The target was the acyl carrier protein from Nocardia.

Target sequence: MDTVEKIRVIVAEQSGRPLGDIGPYSDLMTDLGLDSLQIVEIFVQVEDACGVRIPEKDTAGWRTVGDIVNYVVAKVN

Starting nanobody, numbered sequentially along the chain: QVQLQESGGGLVQAGGSLRLSCAASGSISSDSWMGWYRQAPGKEREFVAGISRSGGANYADSVKGRFTISRDNAKNTVYLQMNSLKPEDTAVYYCAVEPPWDSSITLAELLSYTYWGQGTQVTVSS

Structure prediction before any mutation:
């Protein structure tokens, strides 16, 4: 399972949304309905699944699933 | 190959409403998103709204609460209901069909495979 799909599956599971509803412009809070605790949990699960570190300072200004993916893809490549 | 035909643009006074439509011809993947982008003079094209086949909708902050996206899968048609229009909404609006987001490395790469309409002008006068 590639990096983009791993992240989309984690987000879908935490949000309770179908995988097909998880797109690059999906706003974590306003489109997917996630709260701050669920978002932190997503970051932890992404770190574990993708083998990366996501320091809190690097998440400033992140809004969308695409923001997570762009960061992680840059780190694993 | 997918072809997209937008309609419904025009001139409207601030506070007014317009409804954009875009019909897609050709084969669309079942996992493709349909959506709307806009480009004002001298600015880059920006995301407005997108909708998945199952109806999951995403909106840019600047339009949230005012615009509603919907789609009719039987007609391969996407709609954008634009209410409470502002002069800042003045732009050419482009219909888009985005391929499934599965193995693409970056958003820029995903957008390079997006099908675009020719655009429809929306002008909001004060």
């Amino acid at each position: 399972m590639d990096t983009v799909e791993k992240i989309r599956v984690i987000v879908a599971e935490q949000s309770g949304r179908p995988l097909g509803d998880i797109g690059p412009y999906s706003d974590l809070m306003t489109d997917l309905g996630l709260d701050s605790l669920q978002i932190v949990e997503i970051f932890v699960q992404v770190e574990d699944a993708c083998g990366v570190r996501i320091p809190e300072k690097d998440t400033a200004g992140w809004r969308t699933v695409g923001d997570i993916v762009n960061y992680v893809v840059a780190k694993v490549n | 190959q997918v072809q997209l035909q937008e309609s419904g643009g025009g001139l409207v006074q601030a506070g007014g409403s317009l409804r954009l439509s875009c019909a897609a011809s050709g084969s669309i993947s079942s996992d493709s998103w349909m959506g709307w982008y806009r480009q004002a003079p001298g600015k880059e094209r920006e995301f407005v709204a997108g909708i998945s086949r199952s109806g999951g909708a995403n909106y840019a902050d600047s339009v949230k609460g005012r615009f509603t996206i919907s789609r009719d899968n039987a007609k391969n048609t996407v709609y954008l209901q634009m209410n409470s229009l502002k002069p800042e909404d003045t732009a050419v609006y482009y219909c888009a069909v985005e391929p499934p987001w599965d193995s693409s490395i970056t958003l820029a790469e995903l957008l390079s495979y997006t099908y675009w309409g020719q655009g429809t002008q929306v002008t909001v006068s004060s």

All structures and effects on binding described here were predicted by evaluating computer-built interfaces, and none was measured.

The first round tried G56L in the binder's CDR2 loop, and it ranked worse than the starting design. Glycine had only grazed target D21, whereas leucine packed against both R17 and D21. Elsewhere, binder N58 gained a hydrogen bond to target D31, and binder K64 stopped packing against target T30. These mixed changes did not clearly explain the result. The starting design remained the parent sequence, meaning the best design so far and the basis for the next mutation.

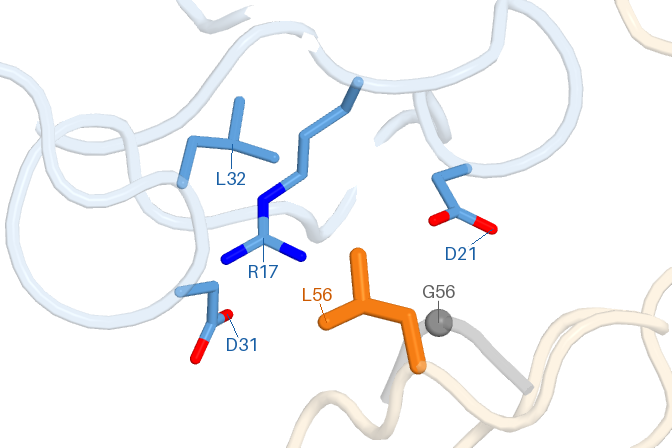
G56L beside target R17, D21, D31 and L32, with the old side chain in gray, the new one in orange and target residues in blue. The close-ups each come from a single predicted structure, whose polar contacts are dashed; the discussion ignores those that don't recur across predictions.

Round two made S104G in CDR3, a mutation predicted to be harmless. Serine had sat at the fringe of target V4. Glycine instead formed a hydrogen bond through its backbone to target D2, while binder W33 lost its packing against target G23. The serine side chain seemed dispensable, but removing it brought no advantage, and the parent sequence was kept.

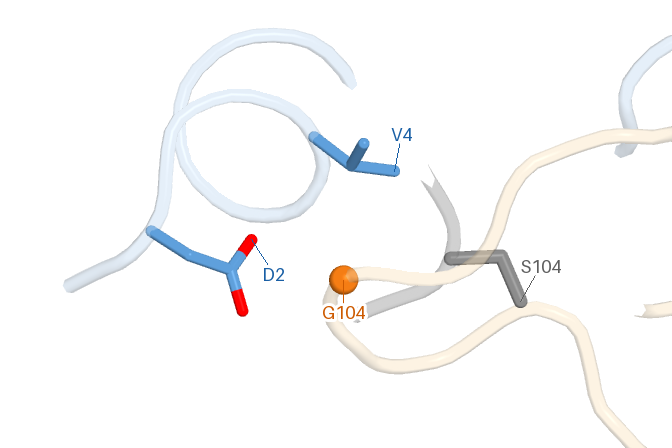
S104G with target D2 and V4.

In round three, W101M, also in CDR3, ranked far worse. The tryptophan had packed against target V4, R8, G23, P24, V65 and V69, and its backbone had hydrogen-bonded to R8. With methionine, the binder could not be placed reliably on the target. Methionine is hydrophobic but thin and flexible, so this largely nonpolar patch probably needed the broad, rigid surface of the indole ring. W101 stayed.

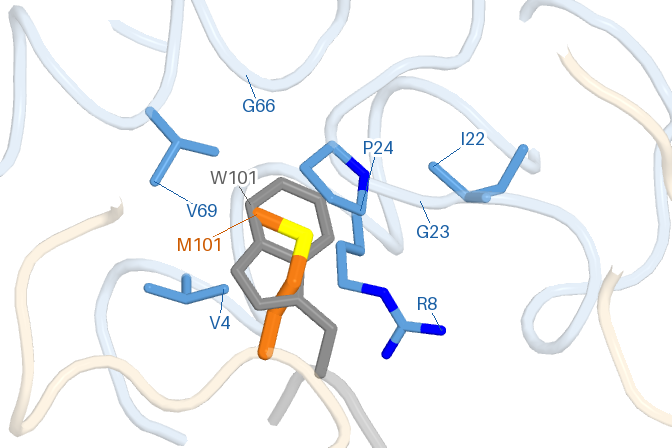
W101M among target V4, R8, I22, G23, P24, G66 and V69.

S103P, two residues further along CDR3, was predicted in round four to be severely damaging. Serine had made only glancing contact with target D2, yet the proline variant yielded no trustworthy model of the complex. So faint a contact could hardly explain that. Proline restricts the backbone and lacks an amide hydrogen, and it may have distorted the loop carrying binder W101. It was discarded.

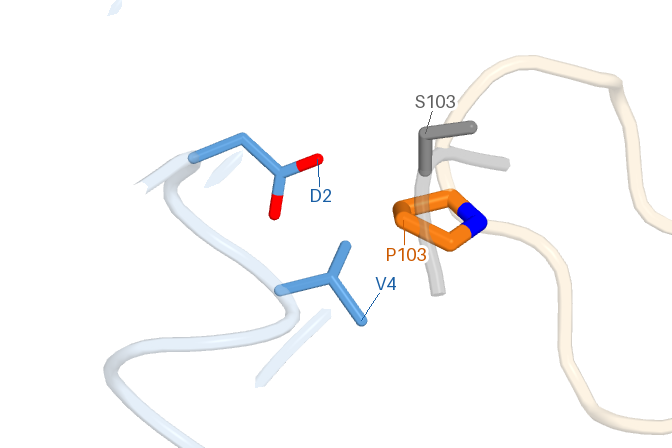
S103P near target D2 and V4.

Round five introduced L107V in CDR3, and the design ranked better. Leucine had rested against target P24 and Y25. Valine kept those contacts, added packing against G66 and N70, and formed a hydrogen bond from its backbone to N70. Binder S104 also gained a hydrogen bond to the backbone of target T3. That a shorter side chain reached more of the target suggested it had let the loop settle closer. L107V became part of the parent sequence.

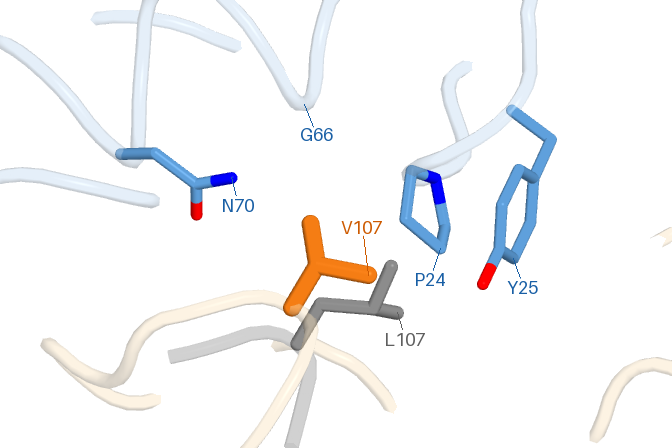
L107V with target P24, Y25, G66 and N70.

The CDR2 mutation G56D, in round six, ranked far worse than this new parent sequence. Glycine had lain just within reach of target D21, and with aspartate no dependable binding arrangement emerged. Charge repulsion was a plausible cause, since the new carboxylate would have sat near the target's acidic D21 and D31, even with the basic R17 nearby. The mutation was dropped.

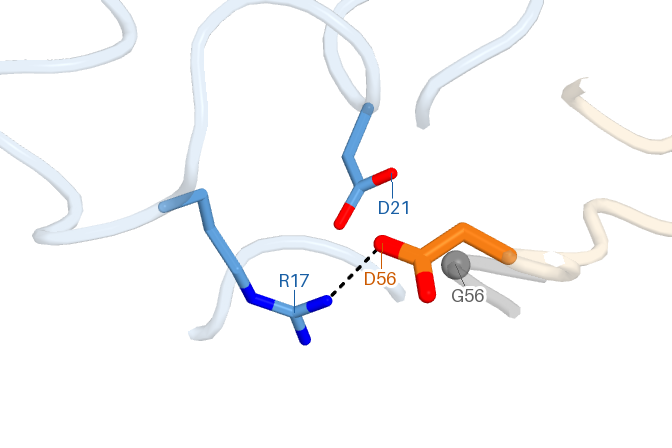
G56D beside target R17 and D21.

Round seven returned to CDR3 with W101E, which was predicted to be very harmful. In the parent sequence, the tryptophan covered its original patch plus target G66. The glutamate variant could not be positioned with any confidence. It probably suffered both from losing the ring and from bringing a charge toward the target's valines and P24, a cost that nearby R8 evidently did not offset. Tryptophan was retained.

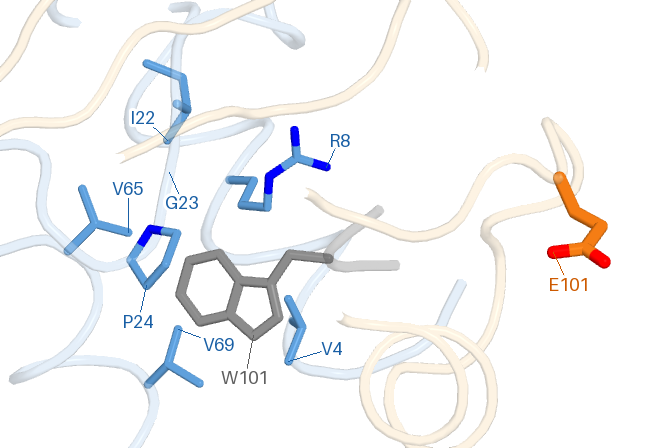
W101E laid onto the earlier design's pose, with target V4, R8, I22, G23, P24, V65 and V69.

With S103A in round eight, the ranking was essentially unchanged. Serine and alanine both skimmed target D2 and V4, so the hydroxyl at this CDR3 position appeared to contribute little. This supported the idea that proline's earlier penalty came from the backbone. The parent sequence kept its serine.

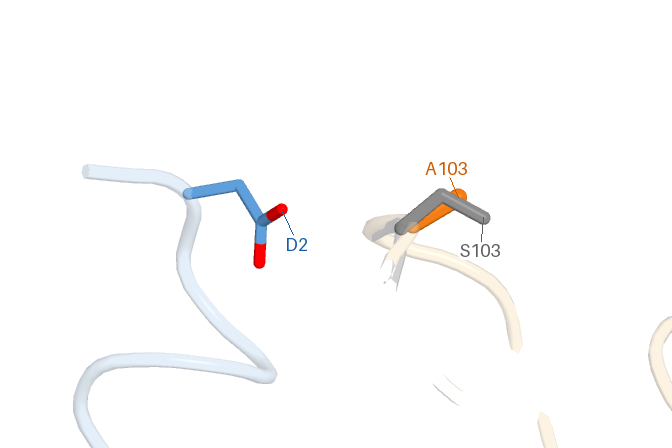
S103A next to target D2.

Round nine tested T106S in CDR3, and it ranked worse. Threonine had lightly touched target N70 and V73, while serine kept only the faint contact with N70. The two side chains differ by a methyl group, which may have offered V73 a little nonpolar surface or helped hold the loop's shape. Contacts this slight left the explanation uncertain. T106 stayed in place.

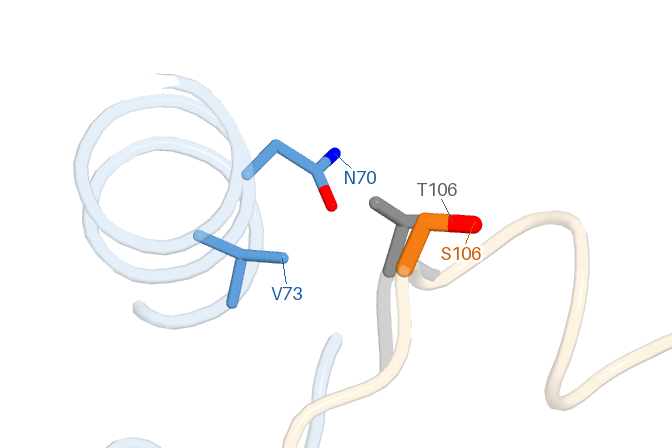
T106S with target N70 and V73.

S103N, the mutation in round ten, was predicted to be tolerated. Where serine had brushed target D2 and V4, asparagine brushed only D2, and its amide found no hydrogen-bonding partner on the target. Like alanine, it suggested a peripheral position with little to gain from a small side chain of another kind. It was not carried forward.

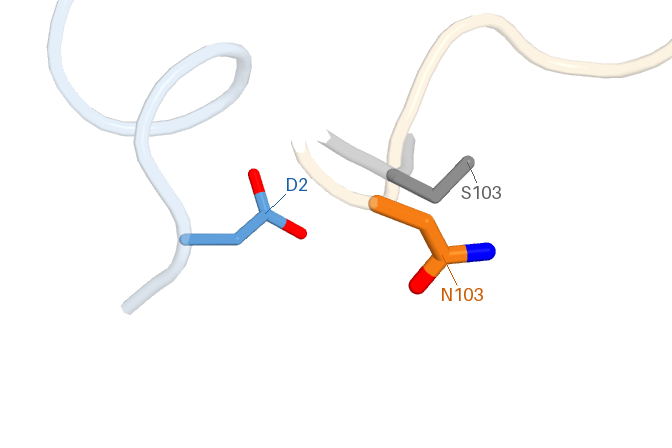
S103N next to target D2.

In round eleven, N58H in CDR2 ranked far worse. Asparagine had packed against target Y25, S26 and D31, and had hydrogen-bonded to both the backbone and the side chain of S26. The histidine variant gave no credible bound structure. Histidine can also donate and accept hydrogen bonds, but its bulkier ring likely could not reproduce the geometry of the compact amide. The parent sequence kept N58.

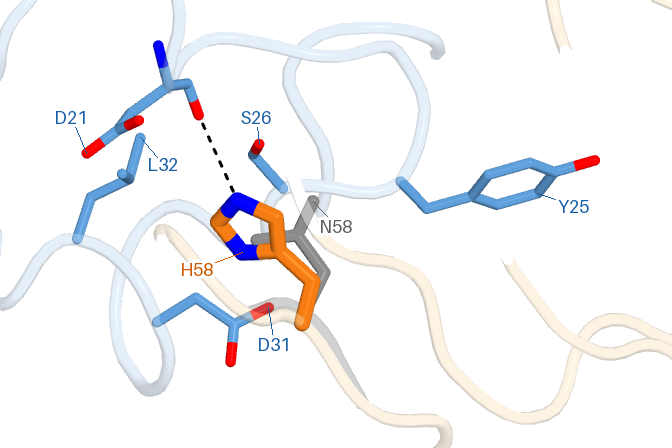
N58H among target D21, Y25, S26, D31 and L32.

Round twelve tried G56F in CDR2, which was predicted to be advantageous. In place of glycine's marginal contact with target D21, phenylalanine packed against R17, D21, D31 and L32. Binder K64 lost its packing against target T30, as it had with G56L, so that loss could not explain why the two mutations fared differently. The likelier distinction was reach: the flat, uncharged ring extended to target D31 and the hydrophobic L32, which leucine had not packed against. G56F joined L107V in the parent sequence.

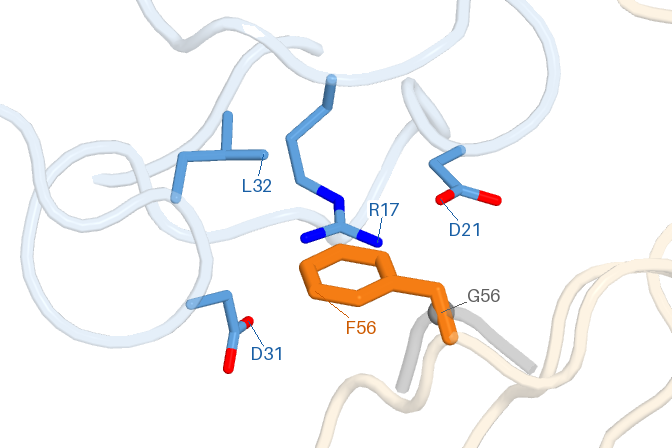
G56F beside target R17, D21, D31 and L32.

W101R followed in round thirteen and ranked far below the updated parent sequence. Tryptophan had still spanned the patch around target V4, P24, V65 and V69, whereas arginine left the binder without a convincing placement. Although arginine is large and has a flat end, it would have brought a positive charge onto nonpolar surface beside target R8. Together with methionine and glutamate, it pointed to a need for a large aromatic side chain, and it was rejected.

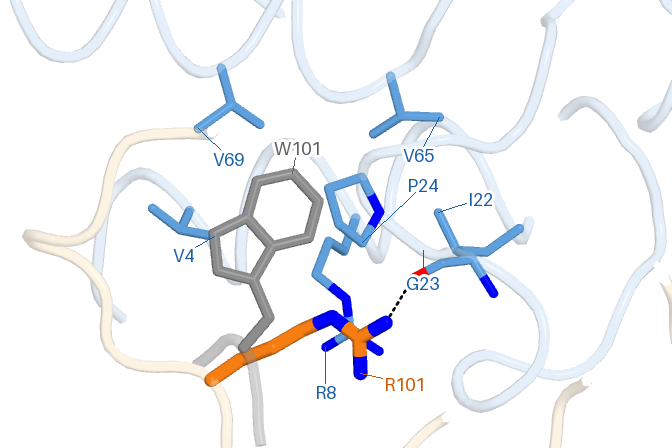
W101R among target V4, R8, I22, G23, P24, V65 and V69.

Round fourteen moved to CDR1 with W33F, which ranked about level with the parent sequence. Tryptophan had hydrogen-bonded to the backbone of target G20 and packed against D21 and G23. Phenylalanine, having no ring NH, gave up that bond but kept the packing and extended it to I22. The added packing may have balanced the lost bond. With no net gain, W33 was retained.

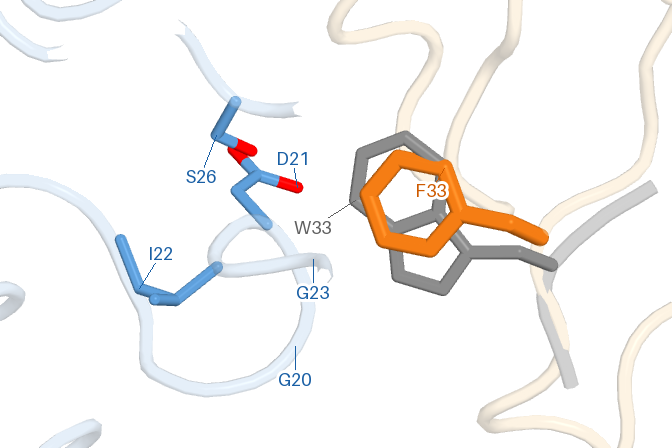
W33F with target G20, D21, I22, G23 and S26.

The CDR3 mutation E98Y was predicted to be harmful in round fifteen. Glutamate had lain at the edge of target P24 and Y25. Tyrosine packed against P24, and binder framework residue Y37 gained a hydrogen bond to target Y25. These apparent gains did not account for the poorer ranking, a reminder that added contacts need not improve a design. The mutation was set aside.

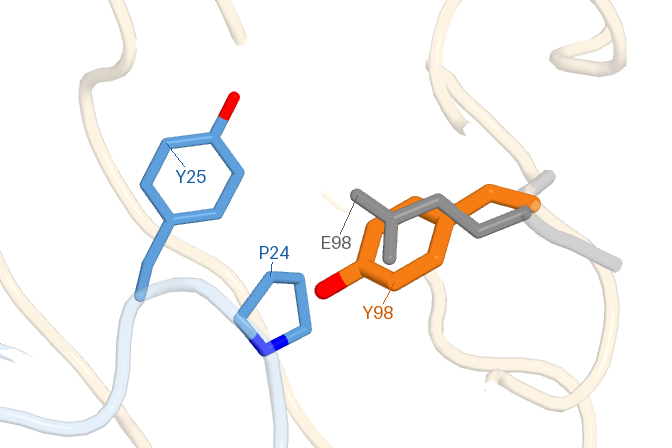
E98Y near target P24 and Y25.

Round sixteen made A57Y in CDR2, and the variant ranked worse. Tyrosine, like alanine, scarcely reached target D31, so its ring added no packing. Meanwhile binder V107, in a different loop, lost its packing against target Y25. The extra bulk may have shifted how the nanobody sat on the target. A57 was kept.

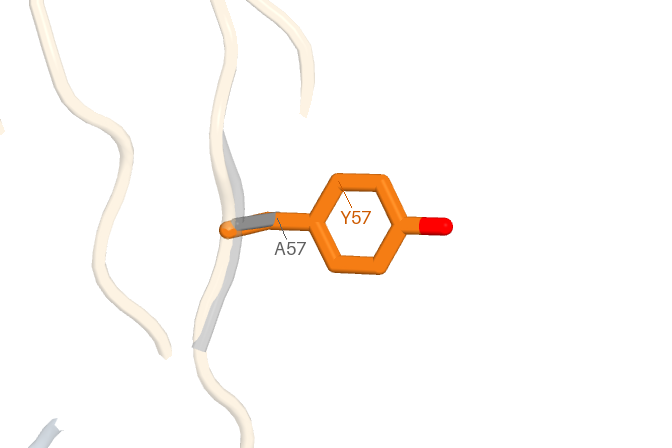
A57Y, with no target residue close enough to be drawn.

For S104T in round seventeen, the prediction was a harmless change. Threonine preserved serine's hydrogen bond to the backbone of target T3 and added packing against T3 and V73, presumably helped by its extra methyl group. In the same CDR3 loop, however, binder W101 stopped packing against target G66. Gain and loss may have cancelled, and the parent sequence stood.

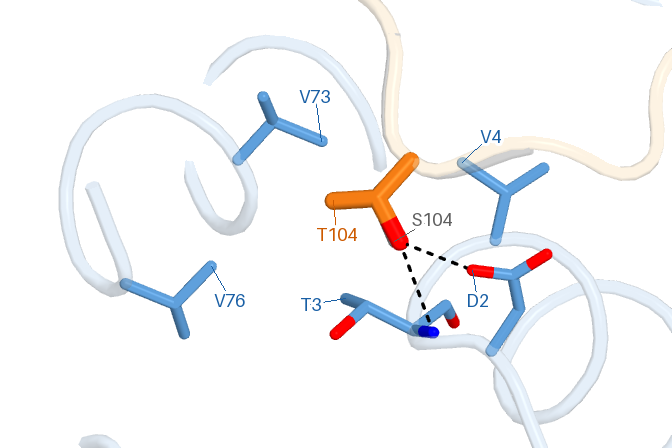
S104T among target D2, T3, V4, V73 and V76.

Round eighteen repeated S104G, now alongside binder F56 and V107, and it again ranked about the same. This time serine had a hydrogen bond to lose, the one to the backbone of target T3. Glycine replaced it with a bond from its own backbone to target D2. The loop seemed able to engage the target's N-terminal end either way, and serine stayed.

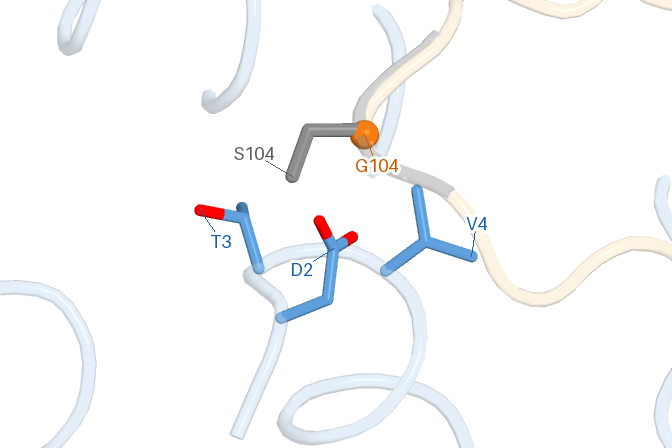
S104G with target D2, T3 and V4.

In round nineteen, F56I in CDR2 was predicted to be strongly damaging. Phenylalanine had lain across target R17, D21, D31 and L32, but isoleucine packed against D21 alone. Binder V107 also lost its packing against target Y25. As with leucine, hydrophobicity alone appeared insufficient, probably because a shorter, branched side chain could not span the surface the ring had covered. F56 was retained.

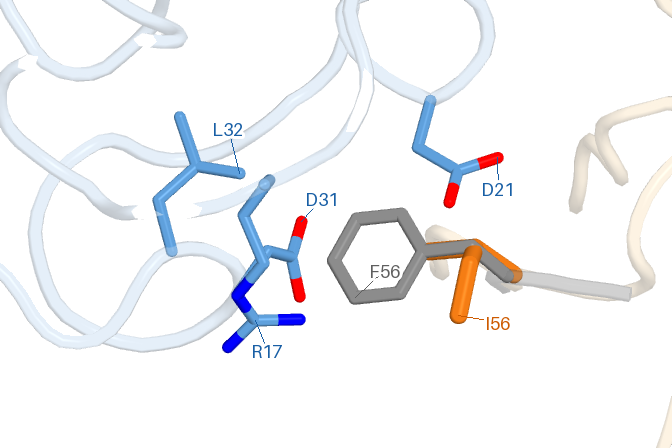
F56I beside target R17, D21, D31 and L32.

The best design overall was the one from round twelve, carrying L107V and G56F. It ranked far better than the starting nanobody, and its interface was predicted with moderate confidence.

Final sequence: QVQLQESGGGLVQAGGSLRLSCAASGSISSDSWMGWYRQAPGKEREFVAGISRSGFANYADSVKGRFTISRDNAKNTVYLQMNSLKPEDTAVYYCAVEPPWDSSITVAELLSYTYWGQGTQVTVSS

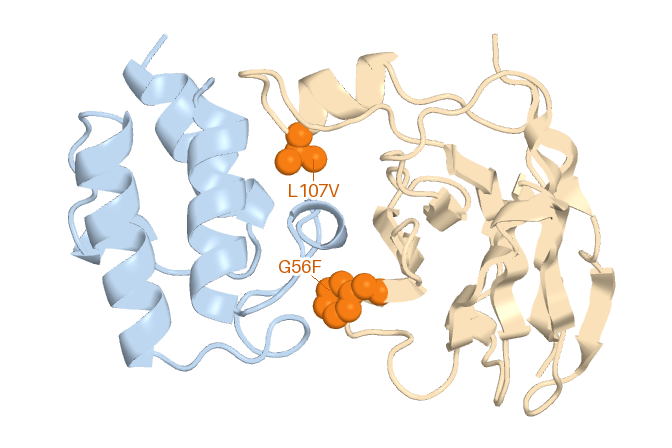
The whole final complex, with the target in pale blue, the binder in pale orange and the side chains that differ from the start as orange spheres.

Taken together, the predictions favored a binder with tryptophan at 101, covering the nonpolar patch around target V4, P24, V65 and V69, and asparagine at 58, hydrogen-bonding to target S26 and D31. They preferred phenylalanine at 56, stretching from target R17 and D21 to D31 and L32, and the compact valine at 107, against target P24, Y25, G66 and N70. Threonine was favored over serine at 106, where it packed against target V73 in the final model. Either tryptophan or phenylalanine served at binder position 33, while 103 accepted serine, alanine or asparagine, and 104 accepted serine, glycine or threonine.

Other modelled contacts were never tested by mutation. Binder Y37 and F47 packed against target Y25, and binder L110 against target P24. Binder S52 and S54 hydrogen-bonded to target D21, binder K64 did so to target T30, and binder D61 formed a salt bridge with target R63.

Within the binder, the predictions weighed most heavily against a flexible or charged replacement for W101, histidine at 58, proline at 103, and aspartate or isoleucine at 56. They also disfavored leucine at 56 and tyrosine at 57 or 98. Extra bulk was predicted to help only where its shape appeared to match the target's surface, and at 107 the smaller side chain was the better fit.